# Editing a minibinder against a PIN domain-containing protein

The target was a PIN domain-containing protein: MRFLLDTHAFLWFVLNDTRLSREALGLISDPKNDLLISPASYWEIAIKVSLGKYEIPSSFQSWIEHQISINNFEILPIRIAHAAKVATLSFHHRDPFDRLLAAQALSEQIPIISADRKLDLYSIERKW

The starting design was a 64-residue helical minibinder: MSRAEREMERKMRSLKRRVKRLSRERGLNEIQYLRALRAATIYLKRHGEASDDIVREIIEQVLQ

Folding the sequences together gives this model.
């Protein structure tokens, strides 16, 4: 199956963080599943690094490329349809990155792996 | 089930045991082990085989 990773699910998986739920870990680690990462997520991570809020062990580009490669993640590009969906979303989130992730999941009709219960307020299948 | 499917299934069982052993030897935690197992499984499906040297390399890449 295809699943969209939210930013925290991606980070907790690649950083070996136990805040990742057992269900999320099972879905992400299953080689039968296709795991998608949005540019919205690594853009958000880059901003947090630039603000000094995240520490990563190497250059940002090398680190992101390595994590995508070794985990066989697929990039889900941002399309105009995704941005258009954001324009009609209810304001359950204020964070523009979370809003874009929700829009992508809705537009592509794929479940999202996320601990954020606010996503249940949309017509999104959330796994955690 | 075809002969090729039975052979791949056998290789998958062997791989899981070898990844578990090599991960334990390297001191991986559960998440790191599962990351290594996923990567090794995808490698086996793509290349038809995965040696212990390949598994060790995958484990080192997971640790980066």
């Amino acid at each position: 199956m295809r699943f969209l990773l939210d930013t925290h699910a991606f980070l907790w998986f690649v950083l070996n963080d136990t805040r990742l739920s057992r269900e999320a870990l099972g879905l992400i680690s299953d080689p039968k599943n296709d795991l998608l990462i949005s540019p919205a997520s690594y853009w958000e991570i880059a901003i947090k690094v630039s603000l000094g809020k995240y520490e990563i062990p190497s250059s940002f580009q090398s680190w992101i490329e390595h994590q995508i490669s070794i985990n066989n993640f697929e990039i889900l590009p941002i399309r105009i349809a995704h941005a258009a969906k954001v324009a009609t979303l209810s304001f359950h989130h204020r964070d523009p990155f979370d809003r874009l992730l929700a829009a992508q999941a809705l537009s592509e009709q794929i479940p999202i792996i996320s601990a954020d219960r606010k996503l249940d307020l949309y017509s999104i299948e959330r796994k955690w | 089930m075809s002969r090729a499917e039975r052979e791949m299934e056998r290789k998958m069982r062997s791989l899981k045991r070898r990844v578990k052993r090599l991960s334990r030897e390297r001191g991986l935690n559960e998440i790191q082990y599962l990351r290594a197992l996923r990567a090794a499984t995808i490698y086996l499906k793509r290349h038809g085989e995965a040696s212990d040297d390949i598994v060790r390399e995958i484990i080192e890449q997971v640790l980066q």

The site combined hydrophobic target side chains, including F13, L25 and I70, with polar loop residues such as N16 and N72 and accessible backbone around D30, N33 and N71. The binder met it mainly through helix 2, while Q61 in helix 3 lay against target H66 and I70. All structures and outcomes here were computed, and none was checked by experiment. Each trial edited the best design so far, initially the starting binder.

Trial 1. The edits were Q32->Y + R38->W, both in helix 2. Q32 had rested against target N16, while R38 had contacted target S29 and hydrogen-bonded to the target backbone at I28, D30, N33 and N71. The change was predicted to be strongly affinity-reducing, and no reliable bound arrangement emerged. Tryptophan's inability to reproduce arginine's spread of hydrogen bonds was a plausible cause, though the tyrosine could also have contributed.

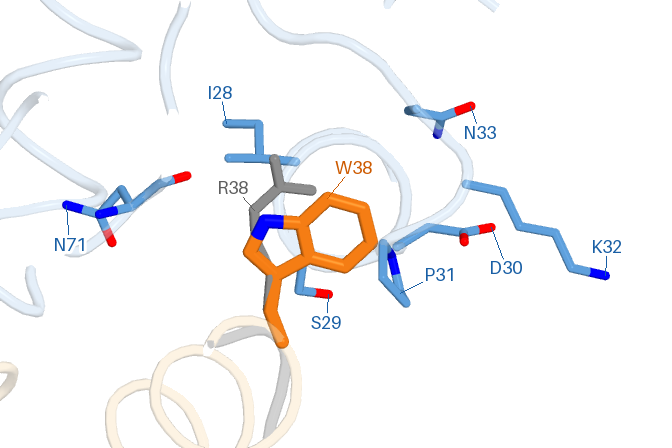
R38->W overlaid on the earlier pose, with the old side chain gray, the new one orange and target residues, including I28, D30, N33 and N71, blue. These views use one predicted model apiece and draw its polar contacts as dashes; the text follows the consensus of the predictions, so the two can differ.

Trial 2. E30->W + Q61->T changed helices 2 and 3. E30 had formed a salt bridge with target R22, and Q61 had lain against target H66 and I70, with a backbone hydrogen bond to H66. The pair badly hurt predicted binding, leaving the binder's placement uncertain. Either the lost charge pairing or threonine's shorter reach might have been responsible.

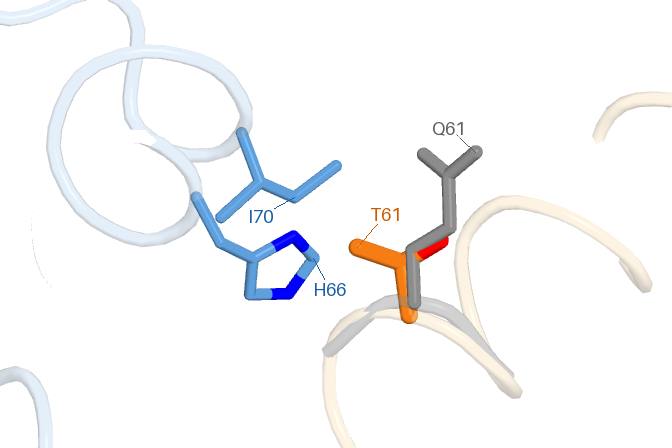
Q61->T overlaid on the earlier pose, beside target H66 and I70.

Trial 3. R38->H + R46->M replaced two helix 2 arginines, the first bonded to the target backbone and the second only grazing target N72. These edits were computed to strongly disfavor binding, and the complex could not be placed with confidence. Histidine, shorter and usually uncharged, probably could not span the same backbone groups, although its effect was not isolated.

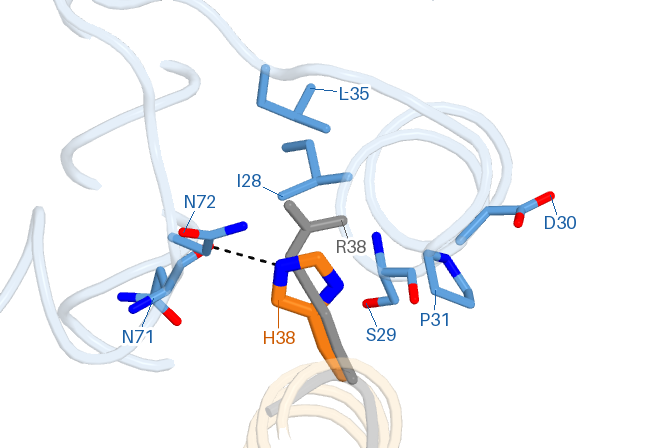
R38->H near target I28, S29, D30, P31 and N71.

Trial 4. L34->N + Q64->N altered a helix 2 leucine that had sat against target L25 and the terminal glutamine, which had brushed target P57 and H66. Predicted binding strength seemed far lower than for the best design so far. No dependable complex was found. Putting a polar amide into a contact between two leucines was the likelier of the two causes.

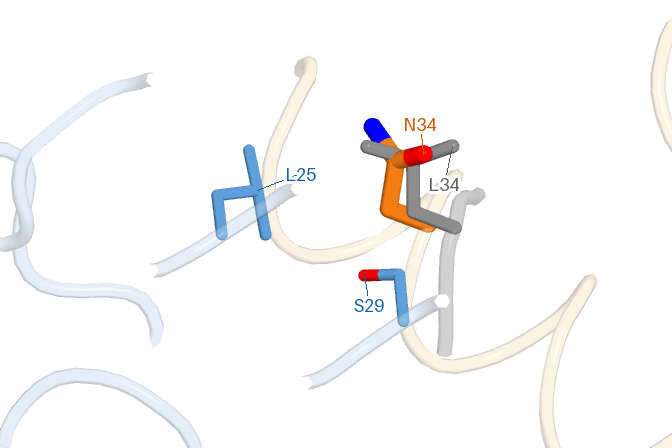
L34->N beside target L25 and S29.

Trial 5. The edits were N29->S + D52->N. N29, in the loop before helix 2, had lightly touched target N16, while D52 in helix 3 had no lasting target contact. The prediction classed the pair as affinity-enhancing, and both edits were carried forward. The serine still only brushed N16 and the new asparagine found no steady partner, so the contacts did not explain the gain.

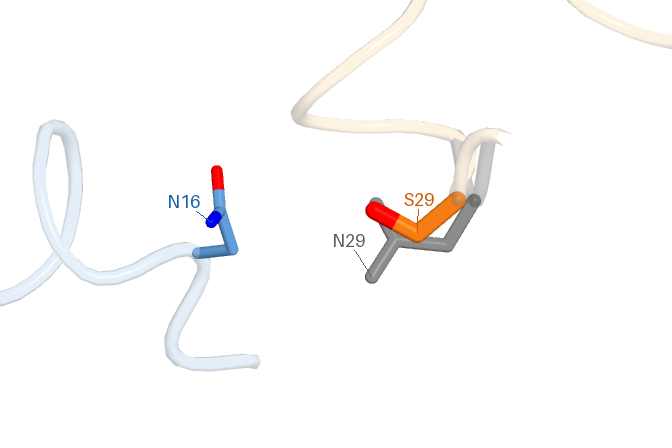
N29->S beside target N16.

Trial 6. E30->L + L34->I changed the helix 2 residues that had paired with target R22 and leaned on target L25, respectively. The variant was modelled as a sharply affinity-reducing change, with no trustworthy docked arrangement. Leucine could not keep the salt bridge, and isoleucine, which branches closer to the backbone, may have fitted L25 poorly. The two effects could not be separated.

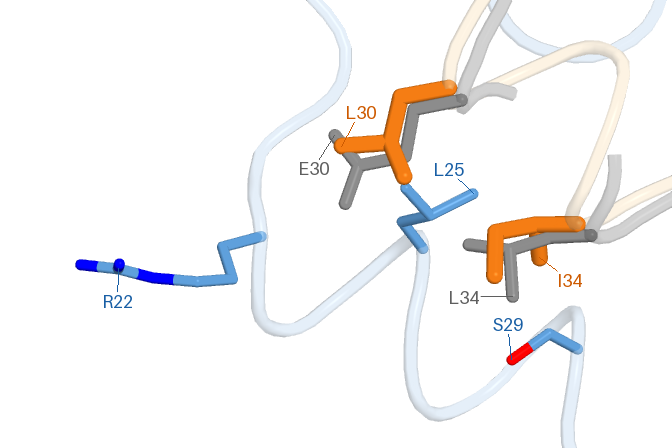
E30->L + L34->I with target R22, L25 and S29.

Trial 7. L34->G alone removed the side chain that had rested on target L25. This greatly hurt computed binding. Glycine scarcely reached target L25 and S29, and contacts shifted elsewhere. Among other changes, binder E30 settled against L25, while binder R35 and Q61 lost their hydrogen bonds to target Q67 and H66. The leucine probably helped seat helix 2, which glycine's flexibility may also have loosened.

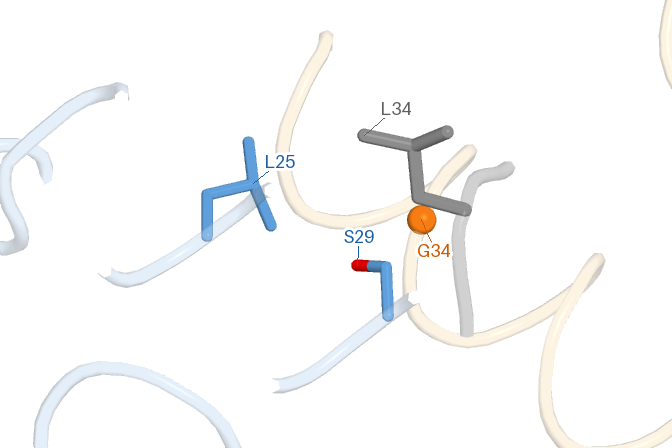
L34->G facing target L25 and S29.

Trial 8. R35->Y replaced a helix 2 arginine that had lain against target F13 and V14 and hydrogen-bonded to target N16, Q67 and the V14 backbone. The edit was predicted to heavily disfavor binding, and the binder had no well-defined position. A rigid aromatic ring perhaps could not follow the path taken by arginine's flexible chain.

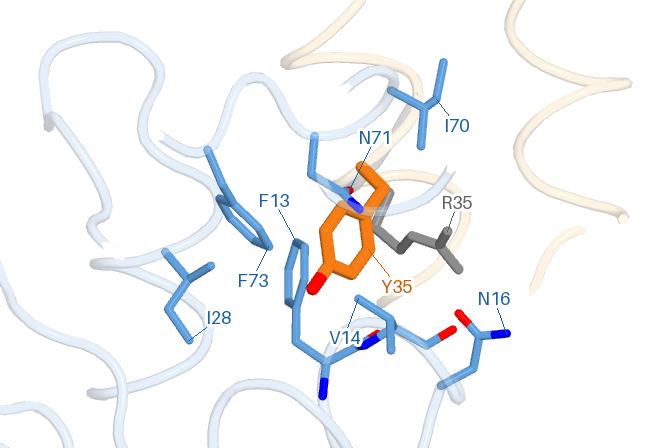
R35->Y overlaid on the earlier pose, among target F13, V14, N16, I70 and N71.

Trial 9. S14->D + V62->I altered a helix 1 serine without steady target contact and a helix 3 valine that had skimmed target I70. Modelled binding seemed stronger than for the best design so far, and both edits were kept. The aspartate made no lasting contact, and the isoleucine still only skimmed I70. The contacts offered no explanation, and neither edit could be credited alone.

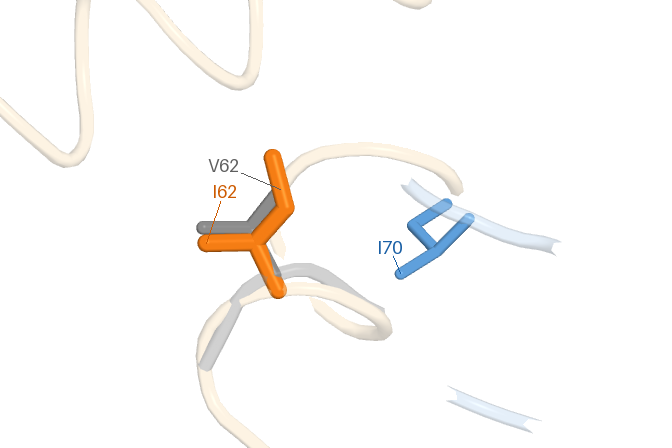
V62->I beside target I70.

Trial 10. R35->V replaced the arginine lying against target F13 and V14, whose hydrogen bonds by now also reached target N71. The predicted classification was strongly affinity-reducing, and no credible complex resulted. Valine, short and branched next to the backbone, probably gave up the polar contacts without supplying enough packing in return.

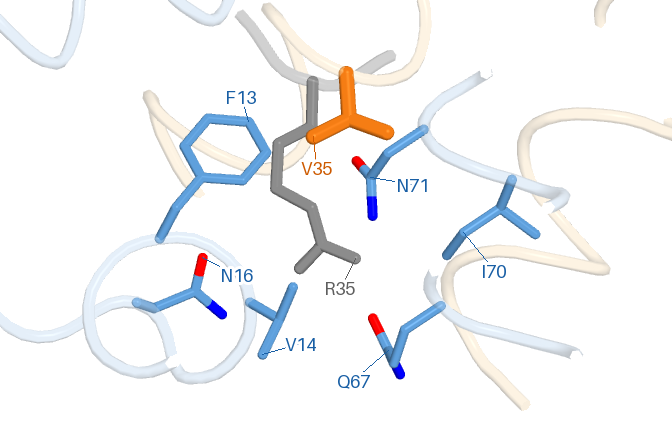
R35->V among target F13, V14, N16, Q67 and N71.

Trial 11. L34->Y + R46->L changed the helix 2 residues that had pressed on target L25 and grazed target N72. A large reduction in affinity was predicted. Tyrosine contacted target L25 and S29, while the new leucine had no steady partner. Binder I31 gained contact with target D17, but binder R35 lost its hydrogen bond to target N71. The bulky ring may have nudged the helix, though R46->L could have contributed.

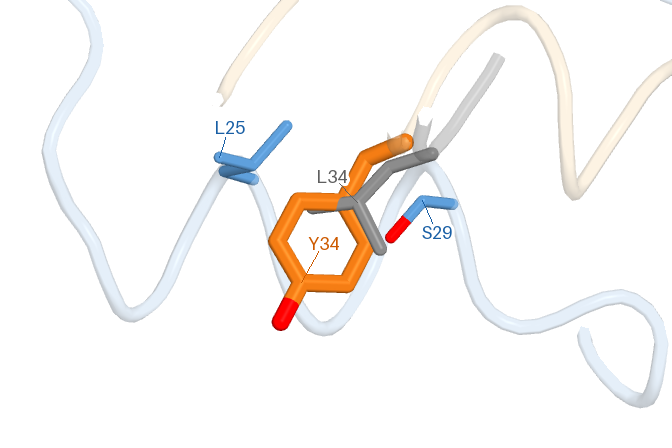
L34->Y beside target L25 and S29.

Trial 12. R35->M exchanged the arginine that had contacted target F13, V14, N16, Q67 and N71. The edit helped predicted binding and was carried forward. Methionine kept only the packing against F13, but binder I31 now also reached F13, and binder S29 hydrogen-bonded to N16. Set beside tyrosine and valine, this suggested that a long, flexible, slender chain mattered more here than arginine's hydrogen bonds. Methionine may also have avoided the cost of partly burying a charge.

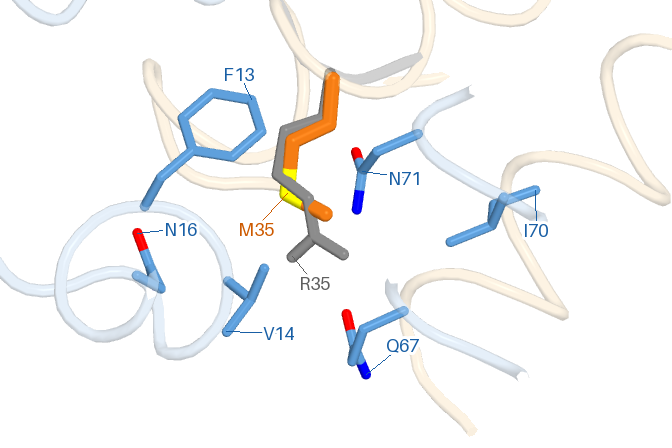
R35->M among target F13, V14, N16, Q67 and N71.

Trial 13. I31->R + M35->V changed two helix 2 residues that had shared target F13, with I31 also touching target N16 and L25. The pair was expected to strongly disfavor binding. Arginine kept those neighbors and added hydrogen bonds to target N16 and the backbone of W12 and D17, while valine still met F13. However, binder S29 and Q32 lost their contacts with N16, and binder Q61 its packing against target H66. The new bonds apparently did not offset these losses or valine's shape.

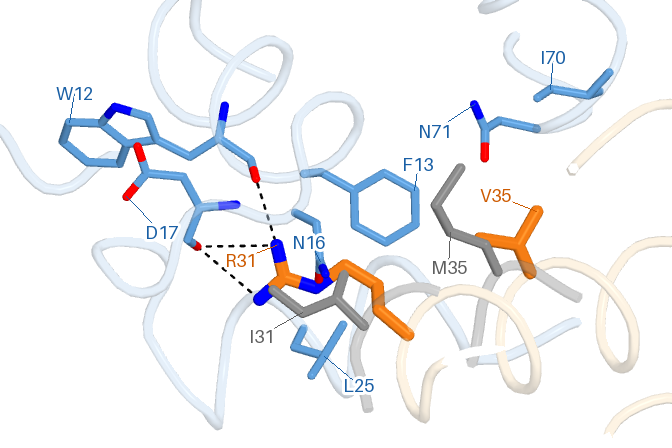
I31->R + M35->V with target W12, F13, N16, D17 and L25.

Trial 14. The edits were M35->S + R38->I. M35 had rested on target F13, while R38 had contacted target S29 and P31 and bonded to the target backbone at D30, N33 and N71. Computed binding seemed much weaker than for the best design so far, with no convincing bound position. Either edit could have been responsible, since serine offered little hydrophobic surface and isoleucine no side-chain hydrogen bonds.

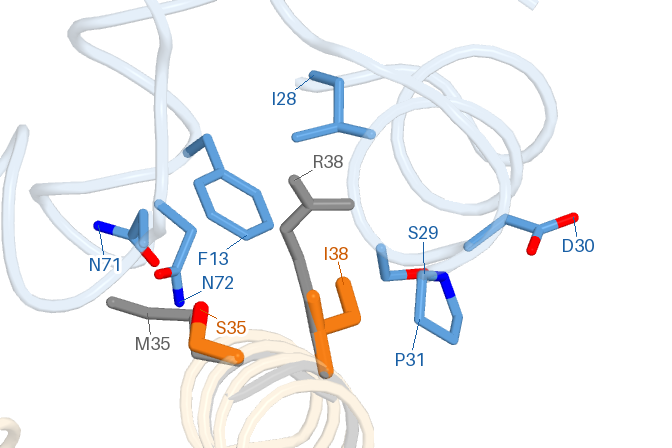
M35->S + R38->I overlaid on the earlier pose, near target F13, S29, D30, P31 and N71.

Trial 15. R38->M + A39->Y replaced the same backbone-bonding arginine and its helix 2 neighbor, which had just reached target I70 and N72. The prediction classed the variant as severely affinity-reducing and left its placement unresolved. Methionine offered length without arginine's hydrogen-bond donors, and tyrosine may have crowded a space suited to alanine.

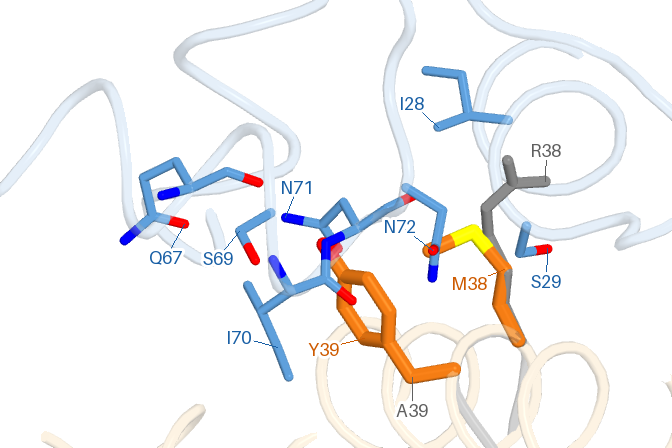
R38->M + A39->Y overlaid on the earlier pose, near target S29, I70, N71 and N72.

Trial 16. I42->N + I58->Q made two isoleucines polar. I42 in helix 2 had leaned on target N72, and I58 in helix 3 had brushed target I70. The change was predicted to reduce affinity greatly, and no reliable complex emerged. The amides may have weakened packing at the interface or within the binder itself.

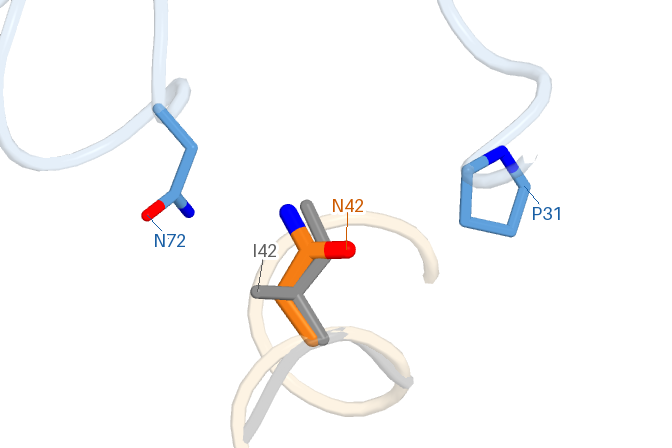
I42->N overlaid on the earlier pose, beside target P31 and N72.

Trial 17. I31->T + Q32->Y altered adjacent helix 2 residues. Both had touched target N16, and I31 also target F13 and L25. The pair hurt modelled binding considerably. Threonine kept F13 and hydrogen-bonded to N16 but lost L25, while tyrosine stayed against N16. Binder I62 gained packing with target I70, and binder Q61 lost it with target H66. Reduced hydrophobic coverage was a possible cause, though the tyrosine's share remained unknown.

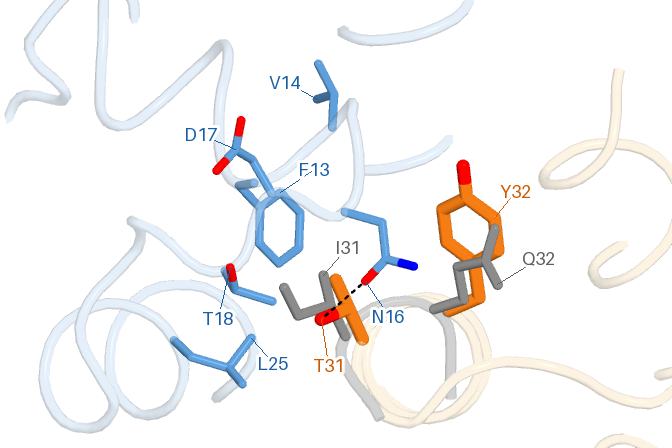
I31->T + Q32->Y with target F13, N16, D17 and L25.

The best design overall came from trial 12, carried S14->D + N29->S + R35->M + D52->N + V62->I, and was predicted to bind far better than the start, with a confidently modelled interface: MSRAEREMERKMRDLKRRVKRLSRERGLSEIQYLMALRAATIYLKRHGEASNDIVREIIEQILQ

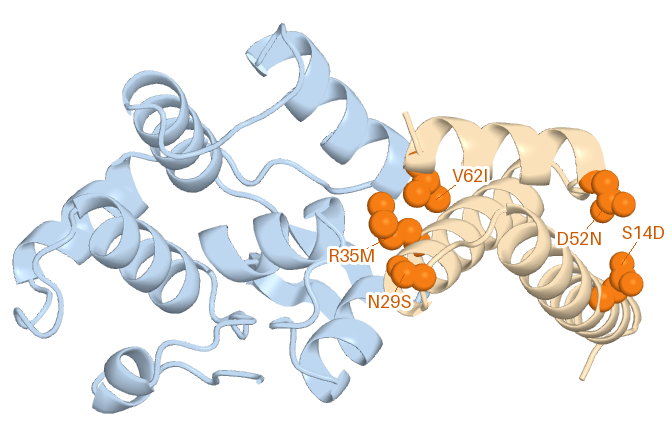
The whole final complex, with the target pale blue, the binder pale orange and side chains differing from the start as orange spheres.

The predictions favored a binder whose helix 2 covered target F13 and L25 with well-fitted hydrophobic side chains. Single edits gave the clearest evidence: position 35 preferred long, flexible methionine to arginine, and both to valine or tyrosine, while position 34 preferred leucine to glycine. Paired edits supported, less directly, keeping isoleucine at 31 and 42 and arginine at 38, where it donated hydrogen bonds to the target backbone. Every variant lacking R38 lost its defined placement, though each carried a second edit. Around this core, binder S29 and Q32 met target N16, binder T41 and R46 met target P31 and N72, and binder Q61 lay against target H66 and I70.

The predictions argued against short side chains or a rigid ring at binder position 35, against changing the size, shape or polarity of L34 and, more tentatively, against removing E30 or placing tyrosine at 32. They also favored preserving hydrophobic fit at position 31 over adding hydrogen bonds there.